The target is a bacterial ester cyclase. Its binding site is mostly helical, with strand and loop residues alongside, and mixes hydrophobic side chains with charged ones.

Target sequence: MDTTEQTKRVARAFFDACNSHDLDRIMDFFHQDLVHHARLSDYPKDGVAFVYDLTLKAFPDLRWNIVEMVAEDDRVCTLIHYEGTHRGDYLGLVDTGKQVSFYSINIARVRDGRFIEHRGVLDELHLLAQIGALPEPFLAQMS

The starting design is a helical minibinder of 66 residues: SIYELMYMRHAELDPEARKVLEKIKAALANGESEETIAKLMQELVTILVEKFKKTPAYKAAKKAMQ

The predicted pose of the binder on its target:
């Protein structure tokens, strides 16, 4: 199996782990030296674990669905569709019971079968609107 | 990003992290550099991560986190 196909296989297995809702399985796909590049900060493996833990608790039925995947050598880009029900504390809102459906694009680099570099963008406005986290003045400013 | 939103929101729930969050808000309001804001954000992340490492959820995942 060439490097590109190995990289794709890692990504598919990772999203299977996400869909198990098992934090230990999910985090096994991240290298100890992981750097997640966000807009304002870099986050280590333990910082990524914090986000996954909060997400799993907030959406206990959340599904990660691969819509598209493109890879070259050790890098993979995935377009992910999420669907689930808001049941726990998320961004200050608790158990709204609302259905969510939103997308992200993620780019990762694989080393030794694990992600060592990761970044992504998520349709945050859509997610926040679905759970009622956007106040009306905020929406007006976004227009 | 969602990471910043989640960390900033959870910082409001922790007295130690909240102090750093208030510095971030002030820095944004004063138009301080992205480098200054990034340093403060990293400080906030460190506080919350160290507290997360003491939780049952983290301990349950400890095998993968080693």
């Amino acid at each position: 199996m060439d490097t590109t196909e190995q990289t794709k296989r890692v990504a598919r297995a990772f999203f299977d782990a996400c869909n198990s809702h098992d934090l230990d399985r999910i985090m096994d796909f991240f290298h100890q030296d992981l750097v997640h590049h966000a807009r304002l900060s870099d986050y280590p493996k333990d910082g990524v674990a914090f986000v996954y833990d909060l997400t799993l608790k907030a959406f206990p039925d959340l599904r990660w669905n691969i819509v598209e995947m493109v890879a070259e050598d050790d890098r993979v880009c995935t377009l992910i569709h999420y669907e689930g029900t808001h049941r726990g504390d998320y961004l200050g809102l608790v158990d709204t019971g609302k259905q969510v459906s939103f997308y992200s694009i993620n780019i990762a680099r694989v080393r030794d079968g694990r992600f060592i570099e990761h970044r992504g963008v998520l349709d945050e406005l859509h997610l926040l609107a679905q759970i009622g986290a956007l106040p009306e003045p905020f929406l007006a400013q976004m227009s | 990003s969602i990471y910043e939103l989640m960390y900033m929101r959870h910082a409001e729930l922790d007295p130690e992290a909240r102090k750093v969050l208030e510095k971030i808000k002030a820095a944004l309001a004063n138009g301080e550099s992205e480098e200054t804001i990034a340093k403060l954000m990293q400080e906030l992340v460190t506080i919350l991560v160290e507290k997360f490492k003491k939780t049952p959820a983290y301990k349950a995942a400890k095998k993968a986190m080693q």

All structures and binding effects described here are computed predictions, not laboratory measurements. Each step edits the template, meaning the best design so far, and is judged against it.

Problem: Say we engineer E4D into the binder's first helix, where Glu4 rests against target Arg39 and Leu40 and hydrogen-bonds to Tyr43 and the backbone of Leu40 and Ser41. Gain, loss, or no real change in predicted binding?

Solution: Gain, and E4D joins the template. Asp4 keeps the Tyr43 bond, while its bonds to the target backbone shift to Arg39 and Leu40. The shorter side chain probably positions its carboxylate better against this loop.

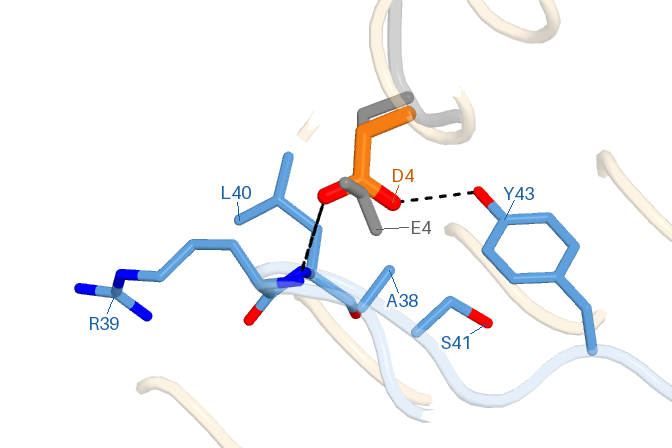
E4D beside target Arg39, Leu40 and Tyr43, with the old side chain gray, the new one orange and target residues blue. Each close-up shows one of several predicted models, with close polar atoms joined by dashes; the discussion ignores those that don't recur across predictions.

Problem: Met65, in the binder's fourth helix, touches target Met27 and Lys45. Give me a call on M65Y: keep, cut, or indifferent?

Solution: Indifferent; predicted binding is flat, and the template stands. Tyr65 contacts target Met27 and Asp28 and hydrogen-bonds to their backbone, but leaves Lys45, apparently an even trade.

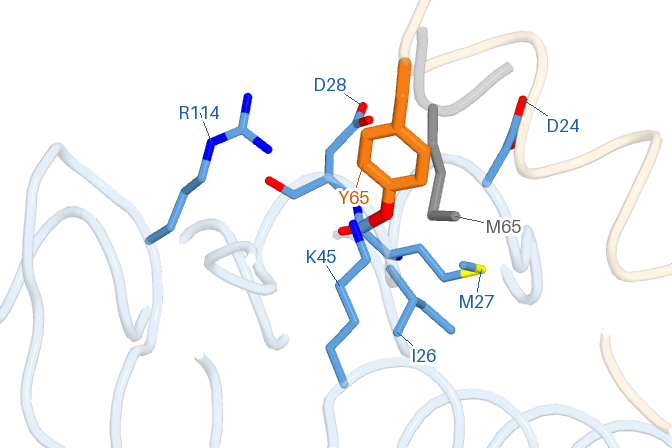
M65Y near target Met27, Asp28 and Lys45.

Problem: Phe52, in the binder's third helix, lies against target Ala49, Phe50 and Asp53. Is the F52Y variant predicted to be a stronger or weaker binder than the template?

Solution: Neither, about on par, so Phe52 stays. Tyr52 keeps those neighbors and adds a hydrogen bond to Asp53, which may only repay the cost of taking both polar groups away from water.

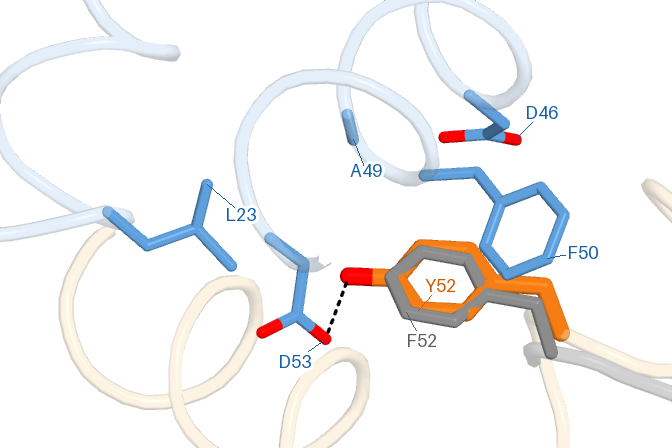
F52Y with target Ala49, Phe50 and Asp53.

Problem: F52R puts a positive charge in place of that same ring, beside target Ala49, Phe50 and Asp53. Is it an upgrade?

Solution: No, a predicted downgrade. Arg52 forms a salt bridge with Asp53 but loses Ala49, and binder Tyr58 lets go of target Asp46. A charge pair seems a poor substitute for an aromatic ring on this partly hydrophobic patch.

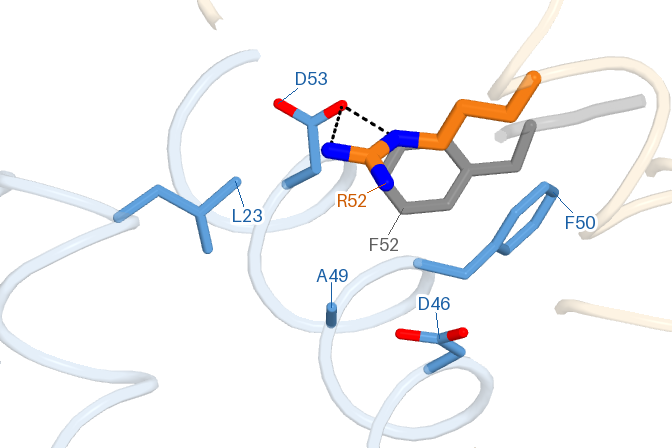
F52R with target Ala49, Phe50 and Asp53.

Problem: Tyr7, in the binder's first helix, nestles among target Tyr43, Gly47, Phe50 and Val51, hydrogen-bonding to the Gly47 backbone. Does the Y7R variant hold on more tightly?

Solution: Seemingly not; its predicted grip loosens sharply. The model cannot place this variant reliably, so there are no new contacts to read. Glycine leaves a hollow on a helix, which a flat ring plausibly fills better than a flexible, charged chain.

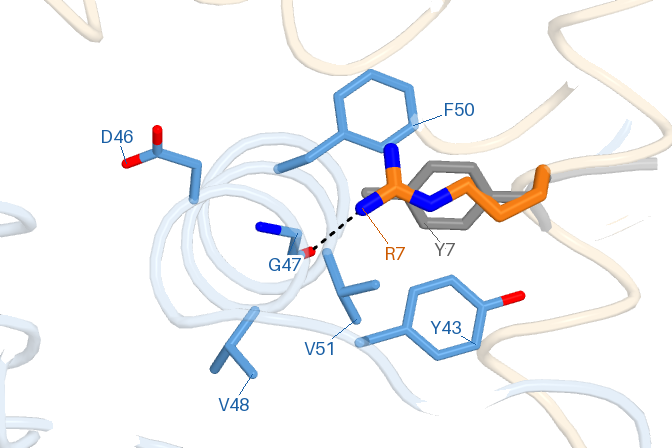
Y7R among target Tyr43, Gly47, Phe50 and Val51.

Problem: Say we make V45M/K63E. Binder Val45, in the third helix, touches target Tyr43, while Lys63, in the fourth, has no lasting partner on the target. Gain, loss, or no real change?

Solution: A predicted loss. Met45 reaches target Pro44 as well as Tyr43, and Glu63 stays unengaged. These contacts do not explain the drop, and neither edit can be singled out.

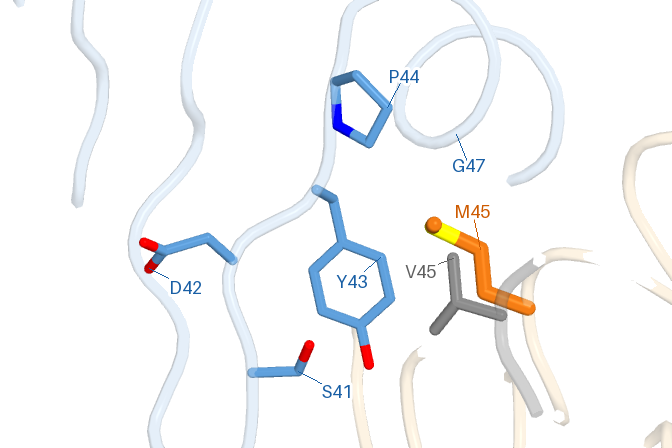
V45M beside target Tyr43 and Pro44.

Problem: Lys62, in the binder's fourth helix, only grazes target Asp24. What is your call on K62R: keep, cut, or indifferent?

Solution: Indifferent; computed binding is level, and Lys62 remains. Arg62 has the same charge and the same marginal contact, so the target probably sees little difference.

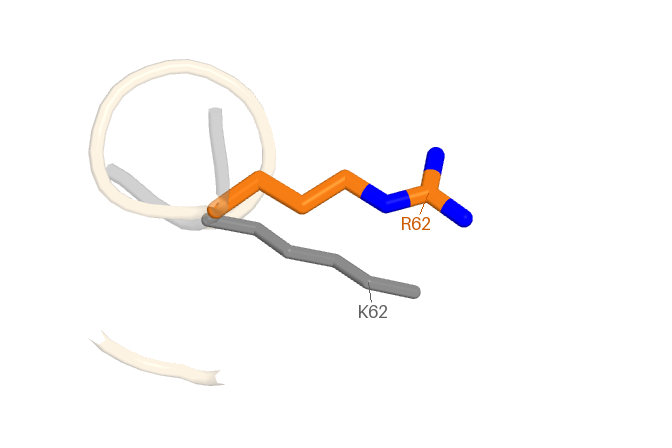
K62R, with no target residue near enough to draw.

Problem: Binder Ser1, at the chain's tip, touches target Ala38 and bonds through its backbone to Glu124. Binder Arg9, in the first helix, leans on target Leu91. Is the S1T/R9P variant stronger or weaker than the template?

Solution: Far weaker, by prediction. Thr1 touches Ala38 and Arg39 but lacks the Glu124 bond; Pro9 still meets Leu91, though binder Met6 no longer does. Proline cannot donate a backbone hydrogen bond and may distort the helix, but its effect is not separated from that of S1T.

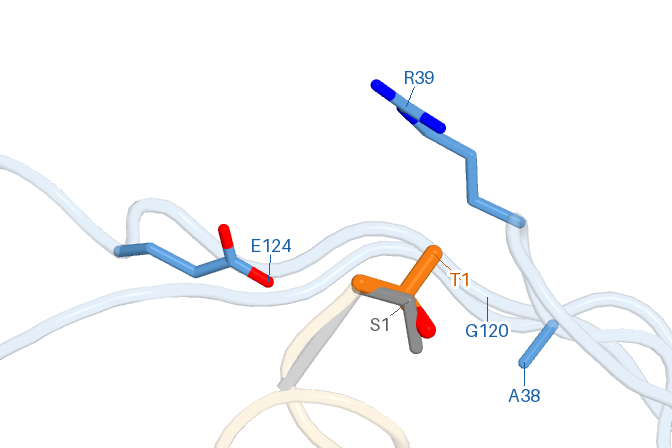
S1T near target Ala38, Arg39 and Glu124.

Problem: Ile2 opens the binder's first helix, touching target Glu124 and bonding to it through the backbone. Is I2V an upgrade?

Solution: No, more of a sidegrade in the model, and Ile2 stays. Val2 preserves both interactions, which suggests that isoleucine's extra carbon contributes little.

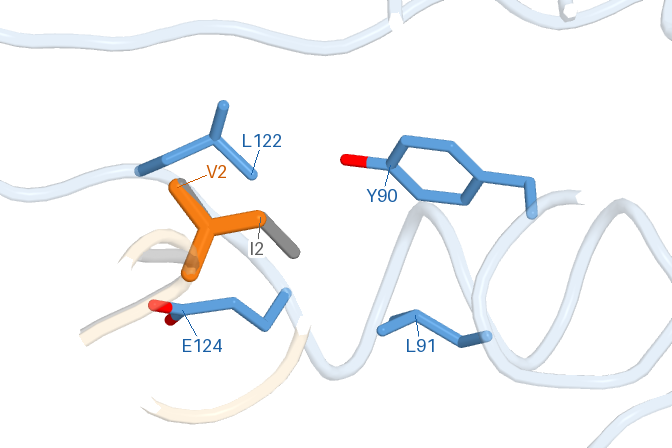
I2V near target Tyr90, Leu91 and Glu124.

Problem: The binder's Ala38, in its third helix, just brushes target Leu40. Does the A38S variant hold on to the target more tightly?

Solution: Seemingly yes, as modelled, and A38S enters the template. Ser38 hydrogen-bonds to the Leu40 backbone. A hydroxyl likely suits this spot because it can reach the loop's main chain while adding little bulk.

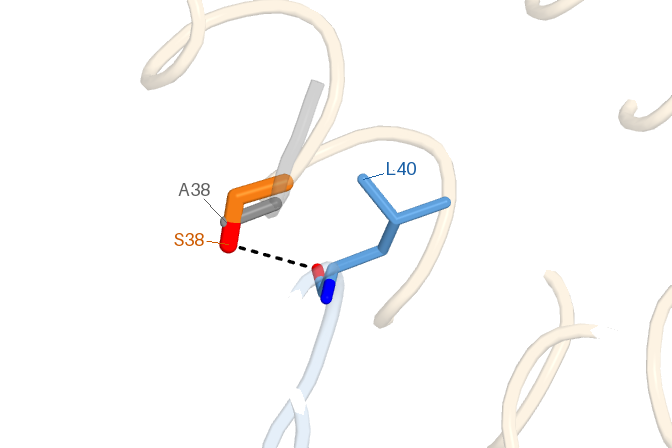
A38S beside target Leu40.

Problem: Say we introduce I24V/A57S. Binder Ile24, in the second helix, makes no consistent target contact, and Ala57, in the fourth, skims target Leu23, Asp53 and Lys57. Gain, loss, or no real change?

Solution: A predicted gain, and both edits pass into the template. Binder Ser57 hydrogen-bonds to target Lys57, Val24 stays off the interface, and Ser38 loses its bond to target Leu40. The new polar contact is a plausible cause, though an effect of Val24 on the fold cannot be excluded.

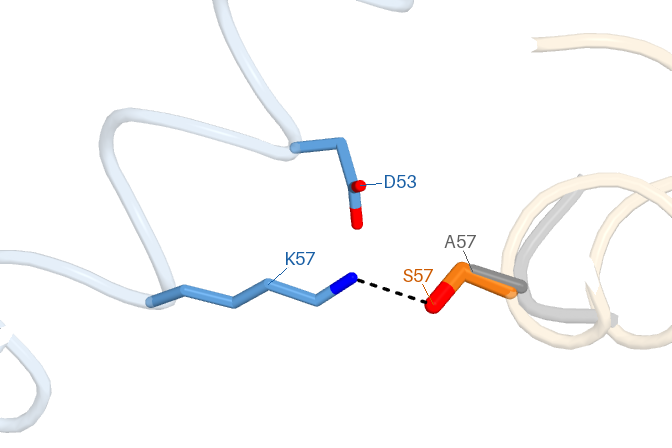
A57S beside target Asp53 and Lys57.

Problem: In the binder's third helix, Met41 lies against target Leu40 and Ser41, and Lys53 against target Asp46. Give me a call on M41Q/K53E: keep, cut, or indifferent?

Solution: Cut; predicted binding worsens greatly. Gln41 keeps its neighbors and adds a hydrogen bond to target Tyr43, while Glu53 brings a negative charge close to Asp46. Repulsion is the likely culprit, although losing the hydrophobic methionine may also matter.

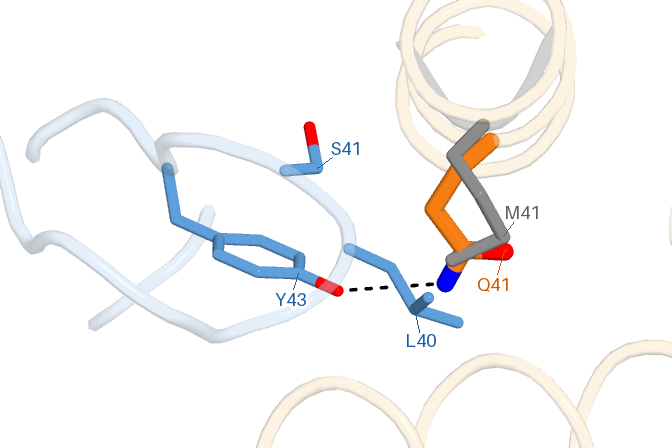
M41Q with target Leu40, Ser41 and Tyr43.

Problem: Binder Val45 meets target Tyr43, and binder Phe52 covers target Ala49, Phe50 and Asp53. Should we expect V45M/F52K to bind more strongly or more weakly than the template?

Solution: More weakly, the model predicts. Met45 adds target Pro44 and Gly47. Lys52 pairs with Asp53, but gives up Ala49 and sits near the like charge of target Lys57, whose bond to binder Ser57 disappears. This echoes F52R, yet V45M has also appeared in a losing pair, so either edit could contribute.

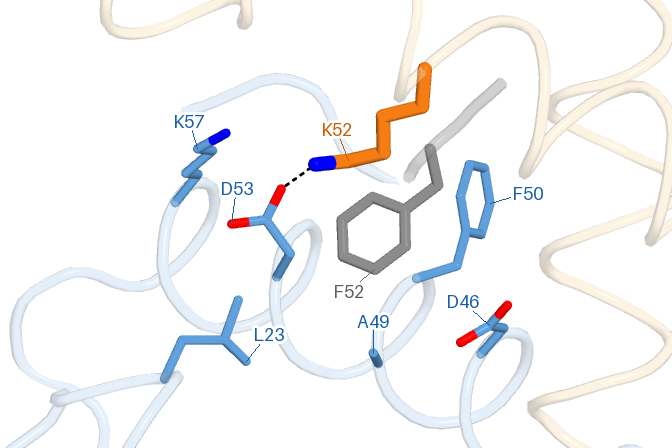
F52K among target Ala49, Phe50, Asp53 and Lys57.

Problem: In the current template, binder Arg9 both touches target Leu91 and hydrogen-bonds to its backbone. Is R9V an upgrade?

Solution: No, a computed downgrade. Val9 keeps the touch but cannot make the side-chain bond. That loss, perhaps together with valine's poorer fit in helices, could account for the result.

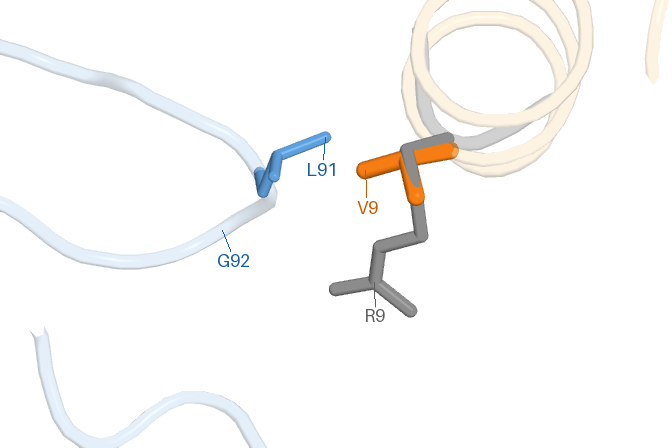
R9V beside target Leu91 and Gly92.

Problem: Tyr58, in the binder's fourth helix, sits against target Met27 and Asp46 and hydrogen-bonds to the latter. Does the Y58A variant grip more tightly?

Solution: Seemingly not; its modelled hold loosens. Ala58 has no stable contact with the target, presumably because a methyl group cannot span the gap that the ring and hydroxyl bridge.

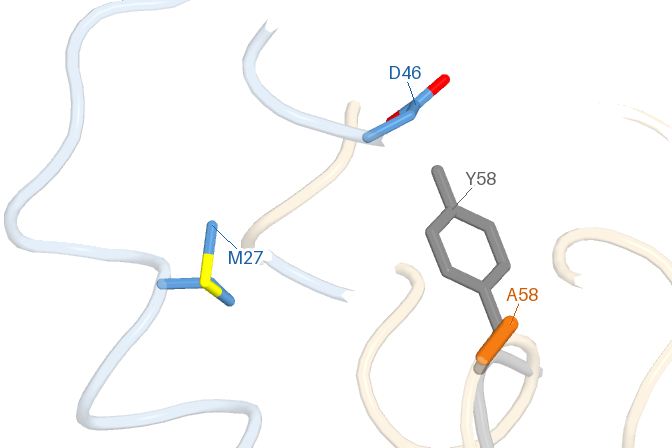
Y58A near target Met27 and Asp46.

Problem: Say we build Y7R/R9K. Binder Tyr7 contacts target Tyr43, Gly47, Phe50 and Val51, and binder Arg9 bonds to the backbone of target Leu91. Gain, loss, or no real change?

Solution: A large predicted loss. Arg7 retains Tyr43, Phe50 and a bond to the Gly47 backbone, but no longer fits closely against Gly47 or Val51. Lys9 touches Leu91 without bonding. Since Y7R alone also fares very badly, it probably explains much of the drop.

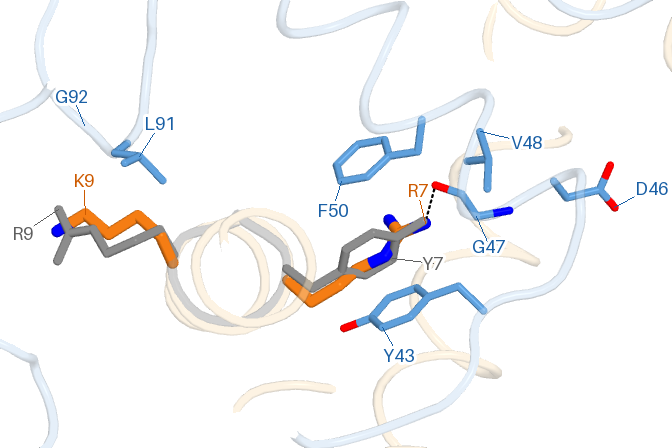
Y7R/R9K with target Tyr43, Gly47, Phe50 and Leu91.

Problem: Binder Arg9 holds target Leu91, while Leu48, in the binder's third helix, scarcely reaches target Phe50. Your call on R9W/L48F: keep, cut, or indifferent?

Solution: Cut; predicted binding worsens. Trp9 keeps the Leu91 backbone bond and adds target Gly92, and Phe48 settles against Phe50. However, binder His10 shifts from target Phe50 to Leu54, and binder Tyr58 loses its packing against Met27 and Asp46. The larger rings may unsettle the overall fit, but their separate roles are unknown.

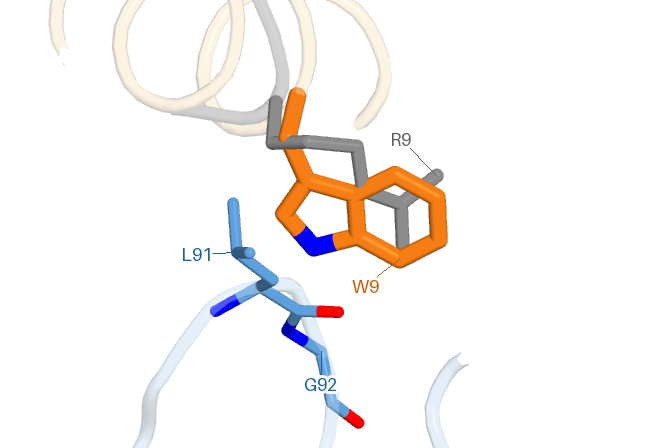
R9W beside target Leu91 and Gly92.

The best design overall carries E4D/I24V/A38S/A57S. It is predicted to bind far better than the start, with a confidently modelled interface.

Final sequence: SIYDLMYMRHAELDPEARKVLEKVKAALANGESEETISKLMQELVTILVEKFKKTPSYKAAKKAMQ

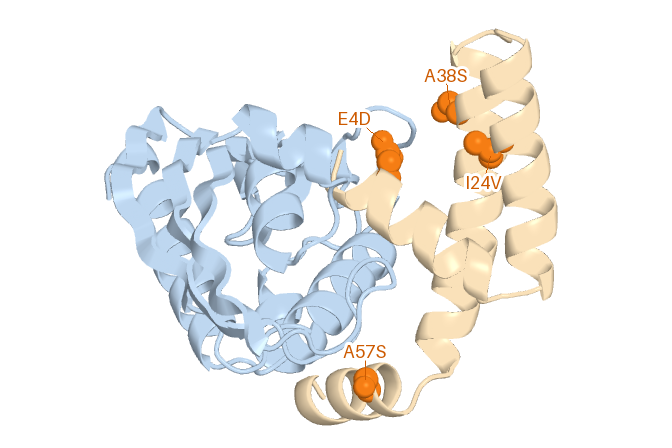
The final complex, with the target pale blue, the binder pale orange and the side chains of E4D/I24V/A38S/A57S as orange spheres.

The predictions favor a binder that lays aromatic rings along the target helix running through Asp46 to Asp53. Binder position 7 wants tyrosine over target Gly47, position 52 takes phenylalanine or tyrosine against Ala49 and Phe50, and position 58 prefers a tyrosine that reaches Asp46. Binder Tyr3 and Met6 extend this hydrophobic face, though no step tests them.

Around the rings, the predictions favor well-placed polar groups: aspartate at binder position 4 and serine at 38 by the target's Leu40 loop, and arginine at 9 for the Leu91 backbone. Serine at 57 also looks useful, though it is tested only alongside Val24. The substitutions tried at 2, 62 and 65 make little difference.

The models argue against replacing the rings at 7 or 52 with a positive charge, or trimming Tyr58 to alanine. Paired edits suggest, less firmly, avoiding an acid next to target Asp46, proline within the first helix, and extra bulk at binder positions 9, 45 and 48.